Scientist: The target is a glutaredoxin domain-containing protein from Chloroflexota, with this sequence: MPLTLVMINRTSGCPQSTLARRILDDLGVDYVEQHYDVDPAVRERLLRWTGFLSIPTLYVADGDPAQPISPPEPITPGTSPRGIDRGSMLTEPSTDQLLAWLRKHGLTRASEWVLG

The starting design is a 75-residue minibinder: MSKEEEARKIARKYIRLGKLEKNKRKRYLIFDLLAELLEYEGDKEEYLEEMENVLKDVMGEELAKRFVEEIRKVV

Here is the predicted structure of the unmutated complex.
Amino acid sequence: MPLTLVMINRTSGCPQSTLARRILDDLGVDYVEQHYDVDPAVRERLLRWTGFLSIPTLYVADGDPAQPISPPEPITPGTSPRGIDRGSMLTEPSTDQLLAWLRKHGLTRASEWVLG
Amino acid sequence: MSKEEEARKIARKYIRLGKLEKNKRKRYLIFDLLAELLEYEGDKEEYLEEMENVLKDVMGEELAKRFVEEIRKVV
């Protein structure tokens, strides 16, 4: 069944989102970008899911890009979702965390992505 | 010299200091981040702090800190 990778970002720029985009592009992983600074529905979902406006937030969907394939695993309210694998969703990952998460969902077979 | 030209000059300096001349991925990331910073309409200090964090994996913690300190002076 085809999966859609969604990345929530902002149009004005974010260093960690720029790194994530470069990784996805270099690995040839298709994705849809959503921007919380221009779409209020995206902003509402991001705030609900992360407790902040934490970007990049990536998730897998299977039809409706507004709906993750499963509810993201809960985190304690007020704690940072940064780098936590929530199943369908991952927020502010390191390079290694992003790669591992992409592999888990079958979105890449790459064993590494190095800046080098 | 424009802010963009000054920032790119600083970037080339740190590309040399970090010995990144042959690393296309790292060079592209550095310039992408600078282009975004120059157009960033929010709190540039917020962007700079996150840029420093990203660049630690690119050029190492000491060079990333120095690079961002120099960039801060021209933006």
């Amino acid at each position: 069944m085809p999966l859609t990778l969604v990345m929530i970002n902002r149009t004005s720029g974010c260093p960690q989102s720029t790194l994530a985009r470069r990784i996805l592009d270099d690995l040839g992983v298709d994705y849809v970008e959503q921007h919380y600074d221009v779409d209020p529905a995206v902003r509402e979902r991001l705030l609900r899911w992360t407790g902040f406006l934490s970007i990049p937030t990536l998730y897998v969907a299977d039809g409706d890009p507004a709906q993750p394939i499963s509810p993201p695993e809960p985190i304690t309210p007020g704690t940072s979702p940064r780098g936590i694998d929530r199943g369908s969703m991952l927020t502010e990952p390191s390079t290694d965390q992003l790669l591992a998460w992409l592999r888990k969902h079958g979105l890449t077979r790459a064993s590494e992505w190095v800046l080098g | 010299m424009s802010k963009e030209e000054e920032a790119r000059k600083i970037a080339r300096k740190y590309i040399r200091l970090g010995k990144l001349e042959k690393n296309k991925r790292k060079r592209y990331l550095i310039f992408d981040l600078l282009a975004e910073l120059l157009e960033y309409e929010g709190d540039k200090e917020e962007y700079l702090e996150e840029m420093e964090n990203v660049l630690k994996d690119v050029m190492g913690e000491e060079l990333a800190k120095r690079f961002v300190e120099e960039i801060r002076k021209v933006v």

Where do they meet?

Colleague: The binder's second and third helices lie against a target helix running through Pro15, Thr18, Leu19, Arg22 and Asp26. Binder loops reach the target's Ser12 and Gly13 at one end and its tail around Leu115 at the other. Every structure and outcome here is computed, with nothing measured.

Scientist: Does mutating the binder's methionine 51 to glutamate give better predicted affinity?

Colleague: No, poorer. Either side chain, on the third helix, only grazes target Pro15, so the contacts don't explain it. A charge may be unwelcome beside that nonpolar ring. The start remains our working design.

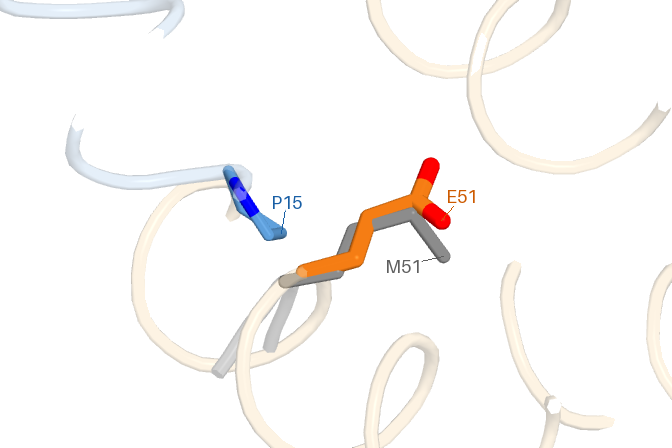
Methionine 51 to glutamate near target Pro15, with the old side chain gray, the new orange and target residues blue. In every panel, a dashed line is a polar contact in that particular model; only those that persist from model to model count as bonds in the text.

Scientist: Tighter or looser after glutamate 36 to methionine and glutamate 50 to phenylalanine?

Colleague: Far looser, as predicted, with no reliable placement on the target. Glu36, on the second helix, hydrogen-bonds to target Thr18 and the Cys14 backbone, which methionine can hardly mimic. Phenylalanine might also crowd target Pro15, where Glu50 rests. Neither stays.

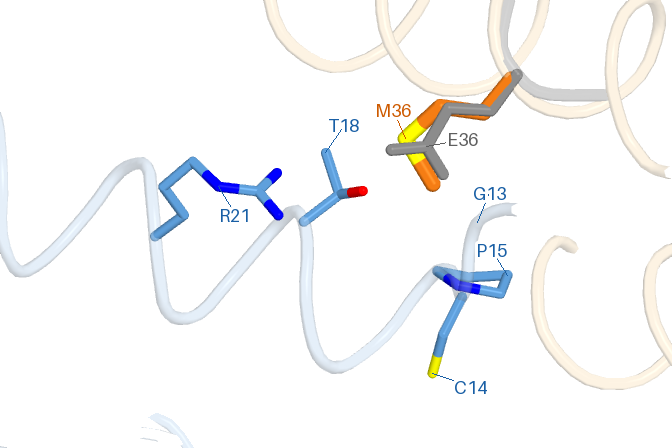
Glutamate 36 to methionine, overlaid on the earlier pose, near target Gly13, Cys14 and Thr18.

Scientist: Do tyrosine 28 to phenylalanine and glutamate 36 to glutamine improve binding?

Colleague: No, modelled binding worsens, so both go. Phe28 still lies against target Arg22. Gln36 keeps the hydrogen bond to target Thr18 but loses the one to the Cys14 backbone. A carboxylate probably suits that spot near the start of a helix, though the mutations aren't separated.

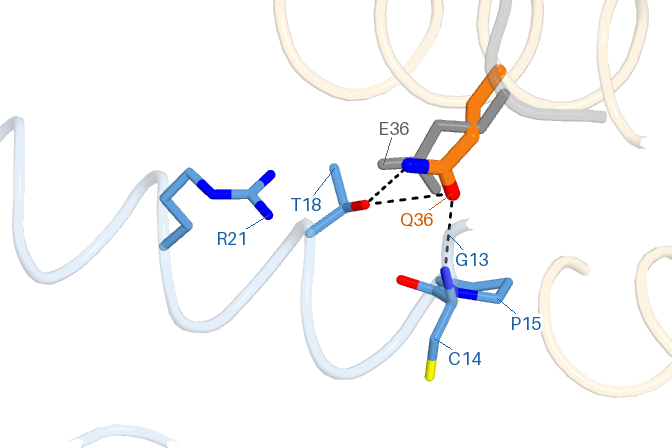
Glutamate 36 to glutamine beside target Gly13, Cys14 and Thr18.

Scientist: How would you characterise aspartate 57 to glutamine?

Colleague: Neutral: predicted binding is about the same. Asp57, on the third helix, brushes target Leu115, while the longer glutamine hydrogen-bonds to target Thr95. A new bond needn't bring a gain, and the working design stands.

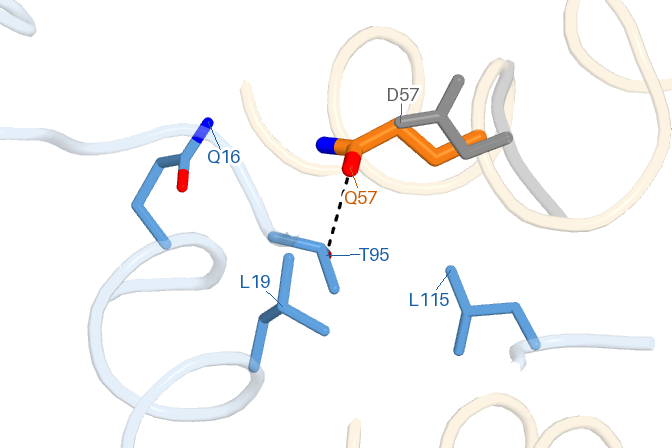
Aspartate 57 to glutamine with target Thr95 and Leu115.

Scientist: Is the target held less tightly after leucine 33 to glutamine and tyrosine 40 to serine?

Colleague: Yes, much less in the prediction, and no convincing complex emerges. Leu33 covers target Pro15 and Thr18, and the loop residue Tyr40 lies over target Ser12 and Gly13. Smaller or more polar replacements plausibly lose that fit. Both are dropped.

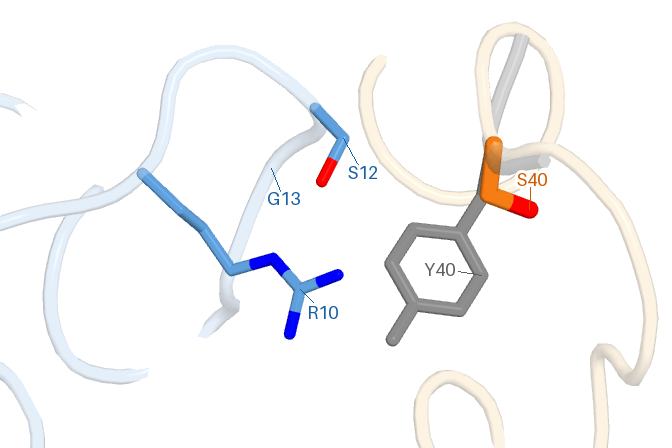
Tyrosine 40 to serine, overlaid on the earlier pose, near target Ser12 and Gly13.

Scientist: Do serine 2 to tyrosine, leucine 29 to threonine and aspartate 57 to glutamine together give better affinity?

Colleague: Yes, better predicted affinity, and this becomes the working design. Gln57 now touches target Ser94 and hydrogen-bonds to Thr95's side chain and backbone. Thr29 only skims target Leu19, where leucine sat snugly, and position 2 has no lasting contact. The binder's Arg25 also loses its salt bridge to target Asp26. Since Gln57 alone is neutral, the gain seems to need at least one of its companions.

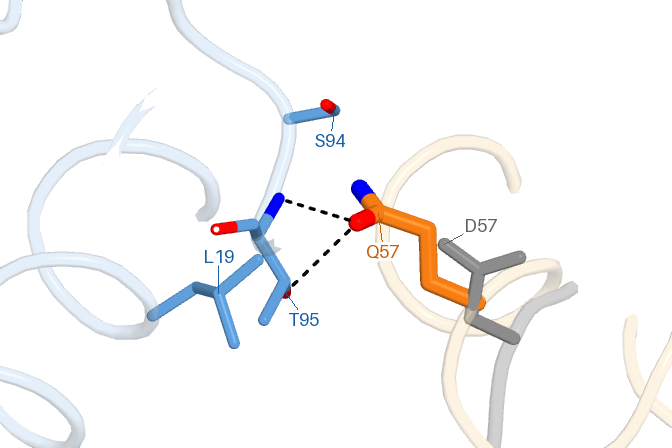
Aspartate 57 to glutamine beside target Ser94 and Thr95.

Scientist: Tighter or looser with tyrosine 28 to alanine and tyrosine 47 to lysine?

Colleague: Much looser is the expectation, with the docking uncertain. Tyr28 leans on target Arg22, and Tyr47 on target Cys14 and Pro15. Neither replacement offers a broad ring, which may be the trouble. Both tyrosines stay.

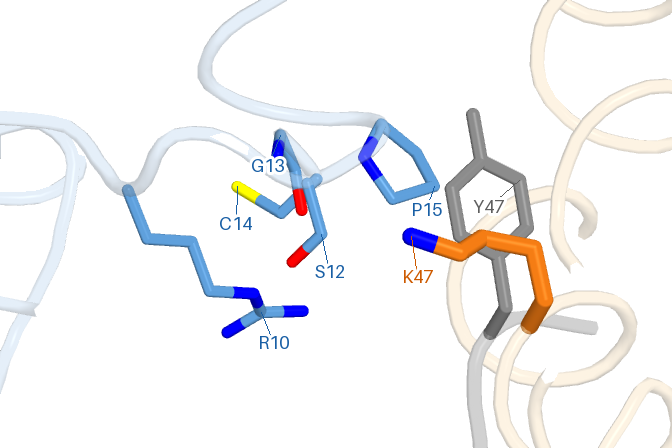
Tyrosine 47 to lysine near target Cys14 and Pro15.

Scientist: Does combining asparagine 23 to arginine, tyrosine 40 to glutamate and methionine 51 to lysine improve binding?

Colleague: No, predicted binding is far worse and no dependable pose appears, so we discard them. Asn23 has no stable contact by now, but the other mutations put charges where Tyr40 covers target Ser12 and Gly13 and Met51 meets target Pro15. Either could be costly.

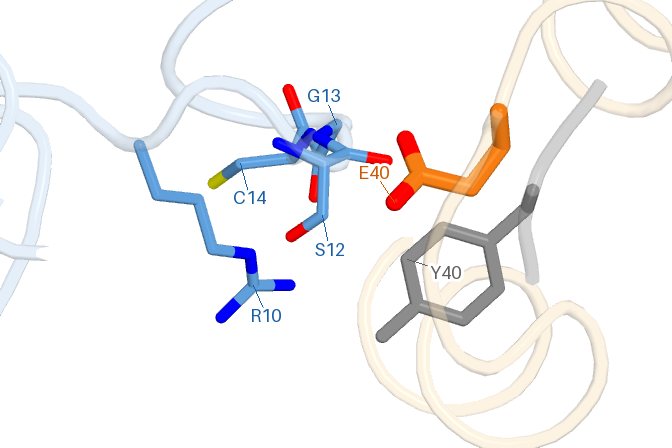
Tyrosine 40 to glutamate, overlaid on the earlier pose, near target Arg10, Ser12 and Gly13.

Scientist: What is the effect of aspartate 32 to arginine with tyrosine 40 to asparagine?

Colleague: Strongly unfavourable in the model, which can't settle the binder's position. Asp32 forms a salt bridge with target Arg22, so arginine would trade attraction for repulsion. Tyr40's ring goes too. Neither is kept.

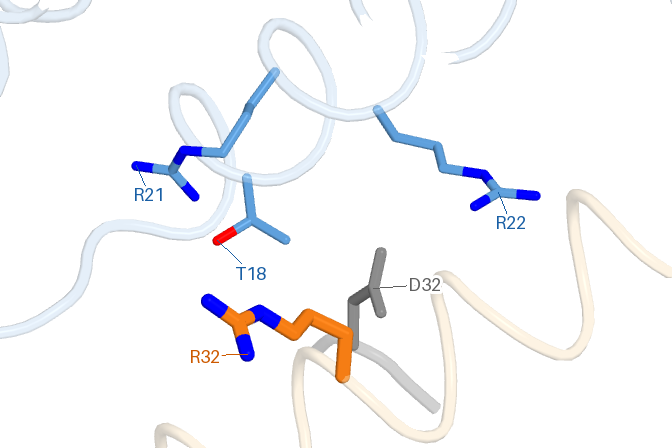
Aspartate 32 to arginine near target Arg21 and Arg22.

Scientist: Will binding be less tight after aspartate 32 to alanine and tyrosine 40 to arginine?

Colleague: Yes, far less by prediction, again without a trustworthy pose. Alanine can't pair with target Arg22, and Arg40 would bring positive charge near target Arg10. The blame can't be divided, and both go.

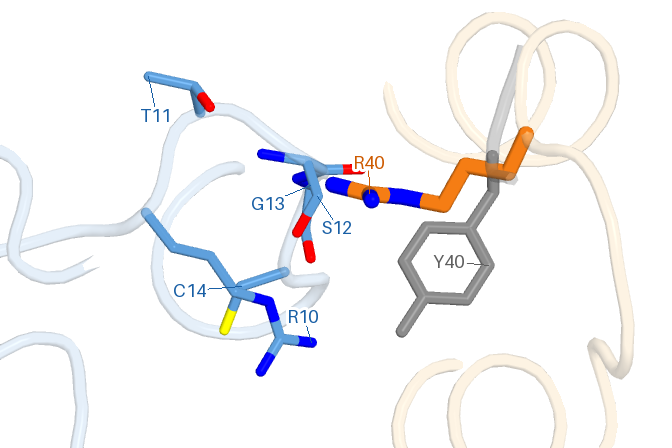
Tyrosine 40 to arginine, overlaid on the earlier pose, near target Arg10, Ser12 and Gly13.

Scientist: Do tyrosine 28 to aspartate, glutamate 36 to isoleucine and glutamine 57 to asparagine beat the working design?

Colleague: No, expected affinity is much poorer and the arrangement is unresolved. Aspartate offers target Arg22 less surface, isoleucine can't make Glu36's hydrogen bonds, and asparagine may fall short of target Thr95. None carries forward.

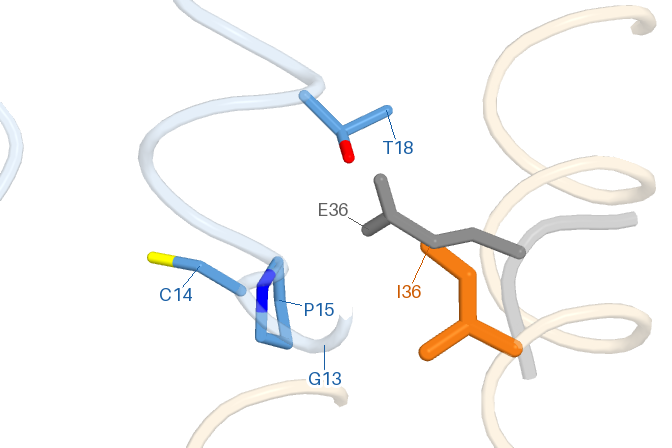
Glutamate 36 to isoleucine near target Gly13, Cys14 and Thr18.

Scientist: Tighter or looser after arginine 25 to phenylalanine and tyrosine 28 to leucine?

Colleague: Tighter, as modelled, and we keep both. On the second helix, Arg25 touches target Arg22 and Asp26, and Phe25 extends that to Leu19, Ile23 and Trp113. Leu28 still meets target Arg22, while Gln57 slips off target Ser94. Covering that hydrophobic patch is a plausible cause, though Phe25 isn't tested alone.

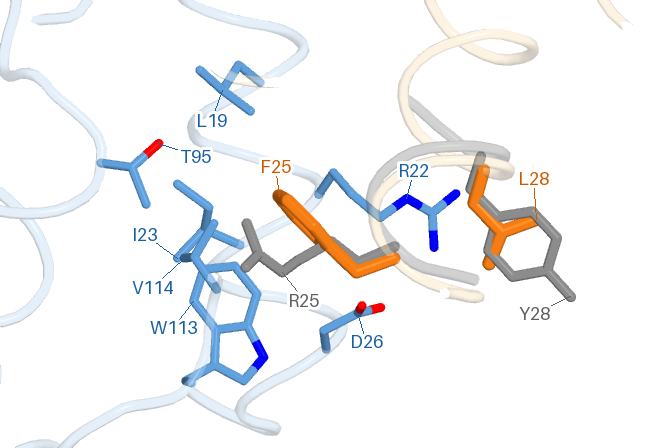
Arginine 25 to phenylalanine and tyrosine 28 to leucine, with target Leu19, Arg22, Ile23 and Trp113.

Scientist: Does lysine 24 to arginine improve binding?

Colleague: Yes, predicted binding improves, and Arg24 joins the working design. Lysine has no persistent contact, whereas arginine forms a salt bridge with target Asp26. That apparently outweighs sitting close to the positive target Arg22.

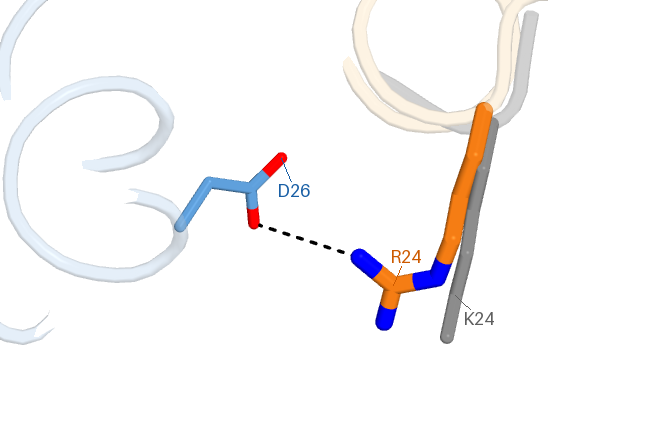
Lysine 24 to arginine beside target Asp26.

Scientist: How would you characterise phenylalanine 25 to histidine with glutamate 50 to isoleucine?

Colleague: Favourable in the prediction, so both stay. His25 gives up target Leu19 but keeps Arg22 and Ile23, reaches Leu115 and hydrogen-bonds to Asp26. Ile50 loses glutamate's hydrogen bond to target Gln16 but sets a nonpolar side chain against Pro15. Elsewhere, binder Tyr40 gains a hydrogen bond to target Arg10, and binder Met51 settles against Pro15. Either mutation could be responsible.

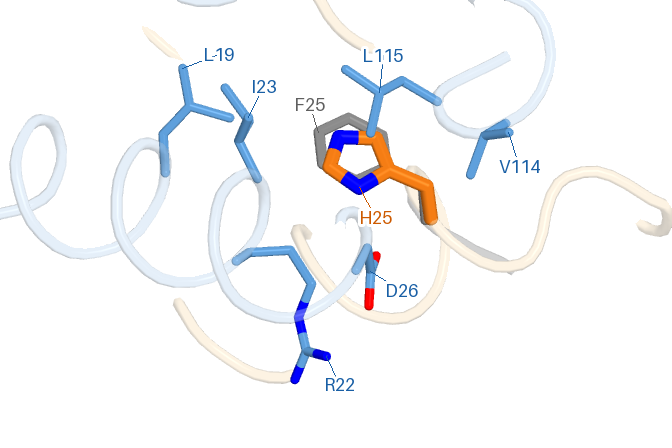
Phenylalanine 25 to histidine among target Arg22, Ile23, Asp26 and Leu115.

Scientist: Is the target bound less tightly after lysine 26 to glutamate and leucine 33 to glutamate?

Colleague: Yes, far less in the model, with no credible docking. Lys26 only grazes target Leu115, so I suspect the charge replacing Leu33 against target Pro15 and Thr18. We keep neither.

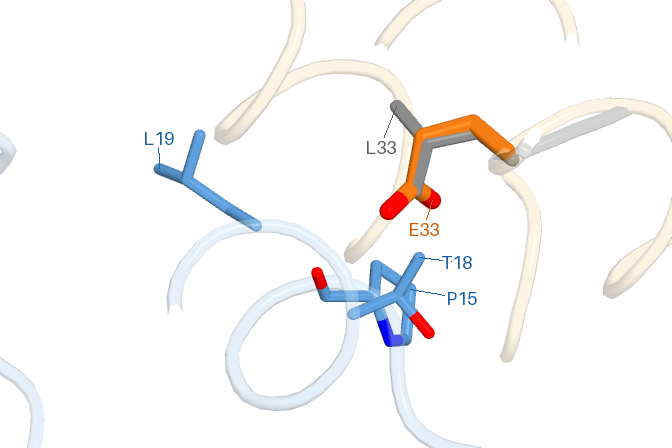
Leucine 33 to glutamate, overlaid on the earlier pose, near target Pro15 and Thr18.

Scientist: Do histidine 25 to phenylalanine and leucine 28 to aspartate give better affinity?

Colleague: No, much poorer predicted affinity, so both are dropped. Phe25 touches more of the target, and Asp28 gains a salt bridge with target Arg22. Yet target Asp26 loses both His25's hydrogen bond and Arg24's salt bridge. Phe25 appeared in an earlier improvement, so Asp28 may be the larger problem.

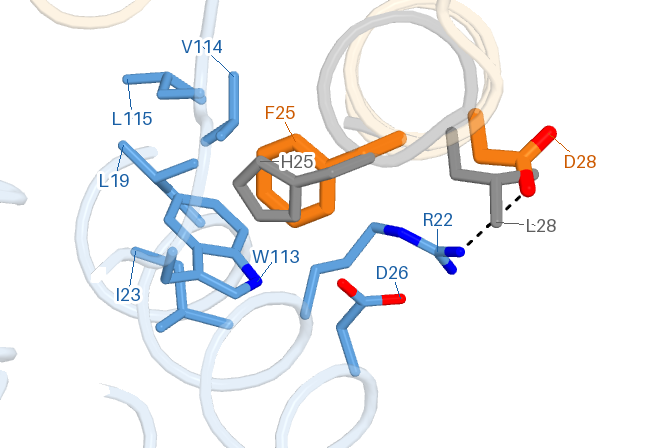
Histidine 25 to phenylalanine and leucine 28 to aspartate, with target Arg22, Ile23 and Asp26.

Scientist: Tighter or looser after glutamate 36 to alanine, tyrosine 40 to isoleucine and glutamine 57 to lysine?

Colleague: Far looser by prediction, with the pose in doubt. Alanine and isoleucine can't supply the side-chain hydrogen bonds to target Cys14, Thr18 and Arg10, and lysine can't accept one from target Thr95. The working design stands.

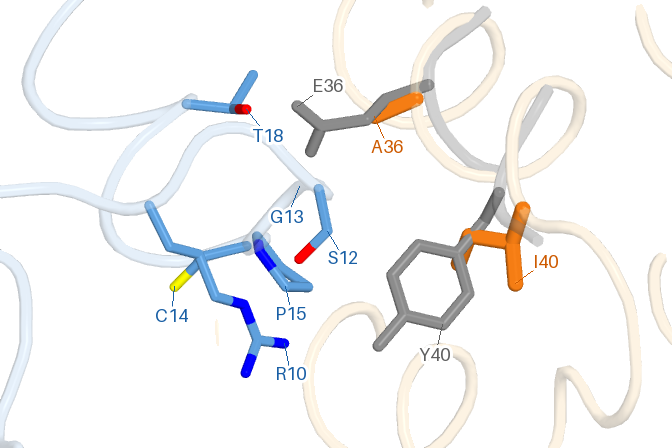
Glutamate 36 to alanine and tyrosine 40 to isoleucine, overlaid on the earlier pose, near target Arg10, Cys14 and Thr18.

Scientist: Which design is best overall?

Colleague: The one with Tyr2, Arg24, His25, Leu28, Thr29, Ile50 and Gln57. It has a confidently modelled interface and is predicted to bind far better than the start: MYKEEEARKIARKYIRLGKLEKNRHKRLTIFDLLAELLEYEGDKEEYLEIMENVLKQVMGEELAKRFVEEIRKVV

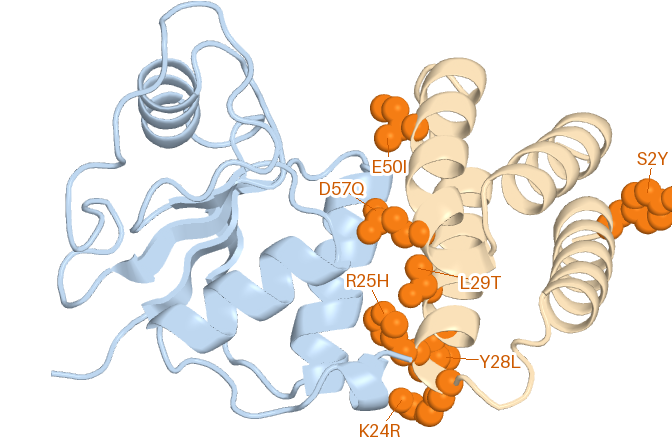
The final complex, target pale blue and binder pale orange, with side chains that differ from the start as orange spheres.

Scientist: So what does this target want from a binder?

Colleague: The predictions favour nonpolar and aromatic cover around target Pro15, from binder Leu33, Tyr47, Ile50, Met51 and Val54. They favour Glu36 bonding to target Cys14 and Thr18, and Tyr40 lying over the target's Arg10 to Gly13 loop. Target Arg22 suits an acid at binder position 32 and a bulky, uncharged side chain at 28. Target Asp26 suits Arg24 and His25, and target Thr95 pairs with Gln57.

They disfavour adding charge beside Pro15, shrinking position 28, and replacing Asp32, Leu33, Glu36 or Tyr40. Most of that evidence comes from combined mutations, so each residue's share is uncertain.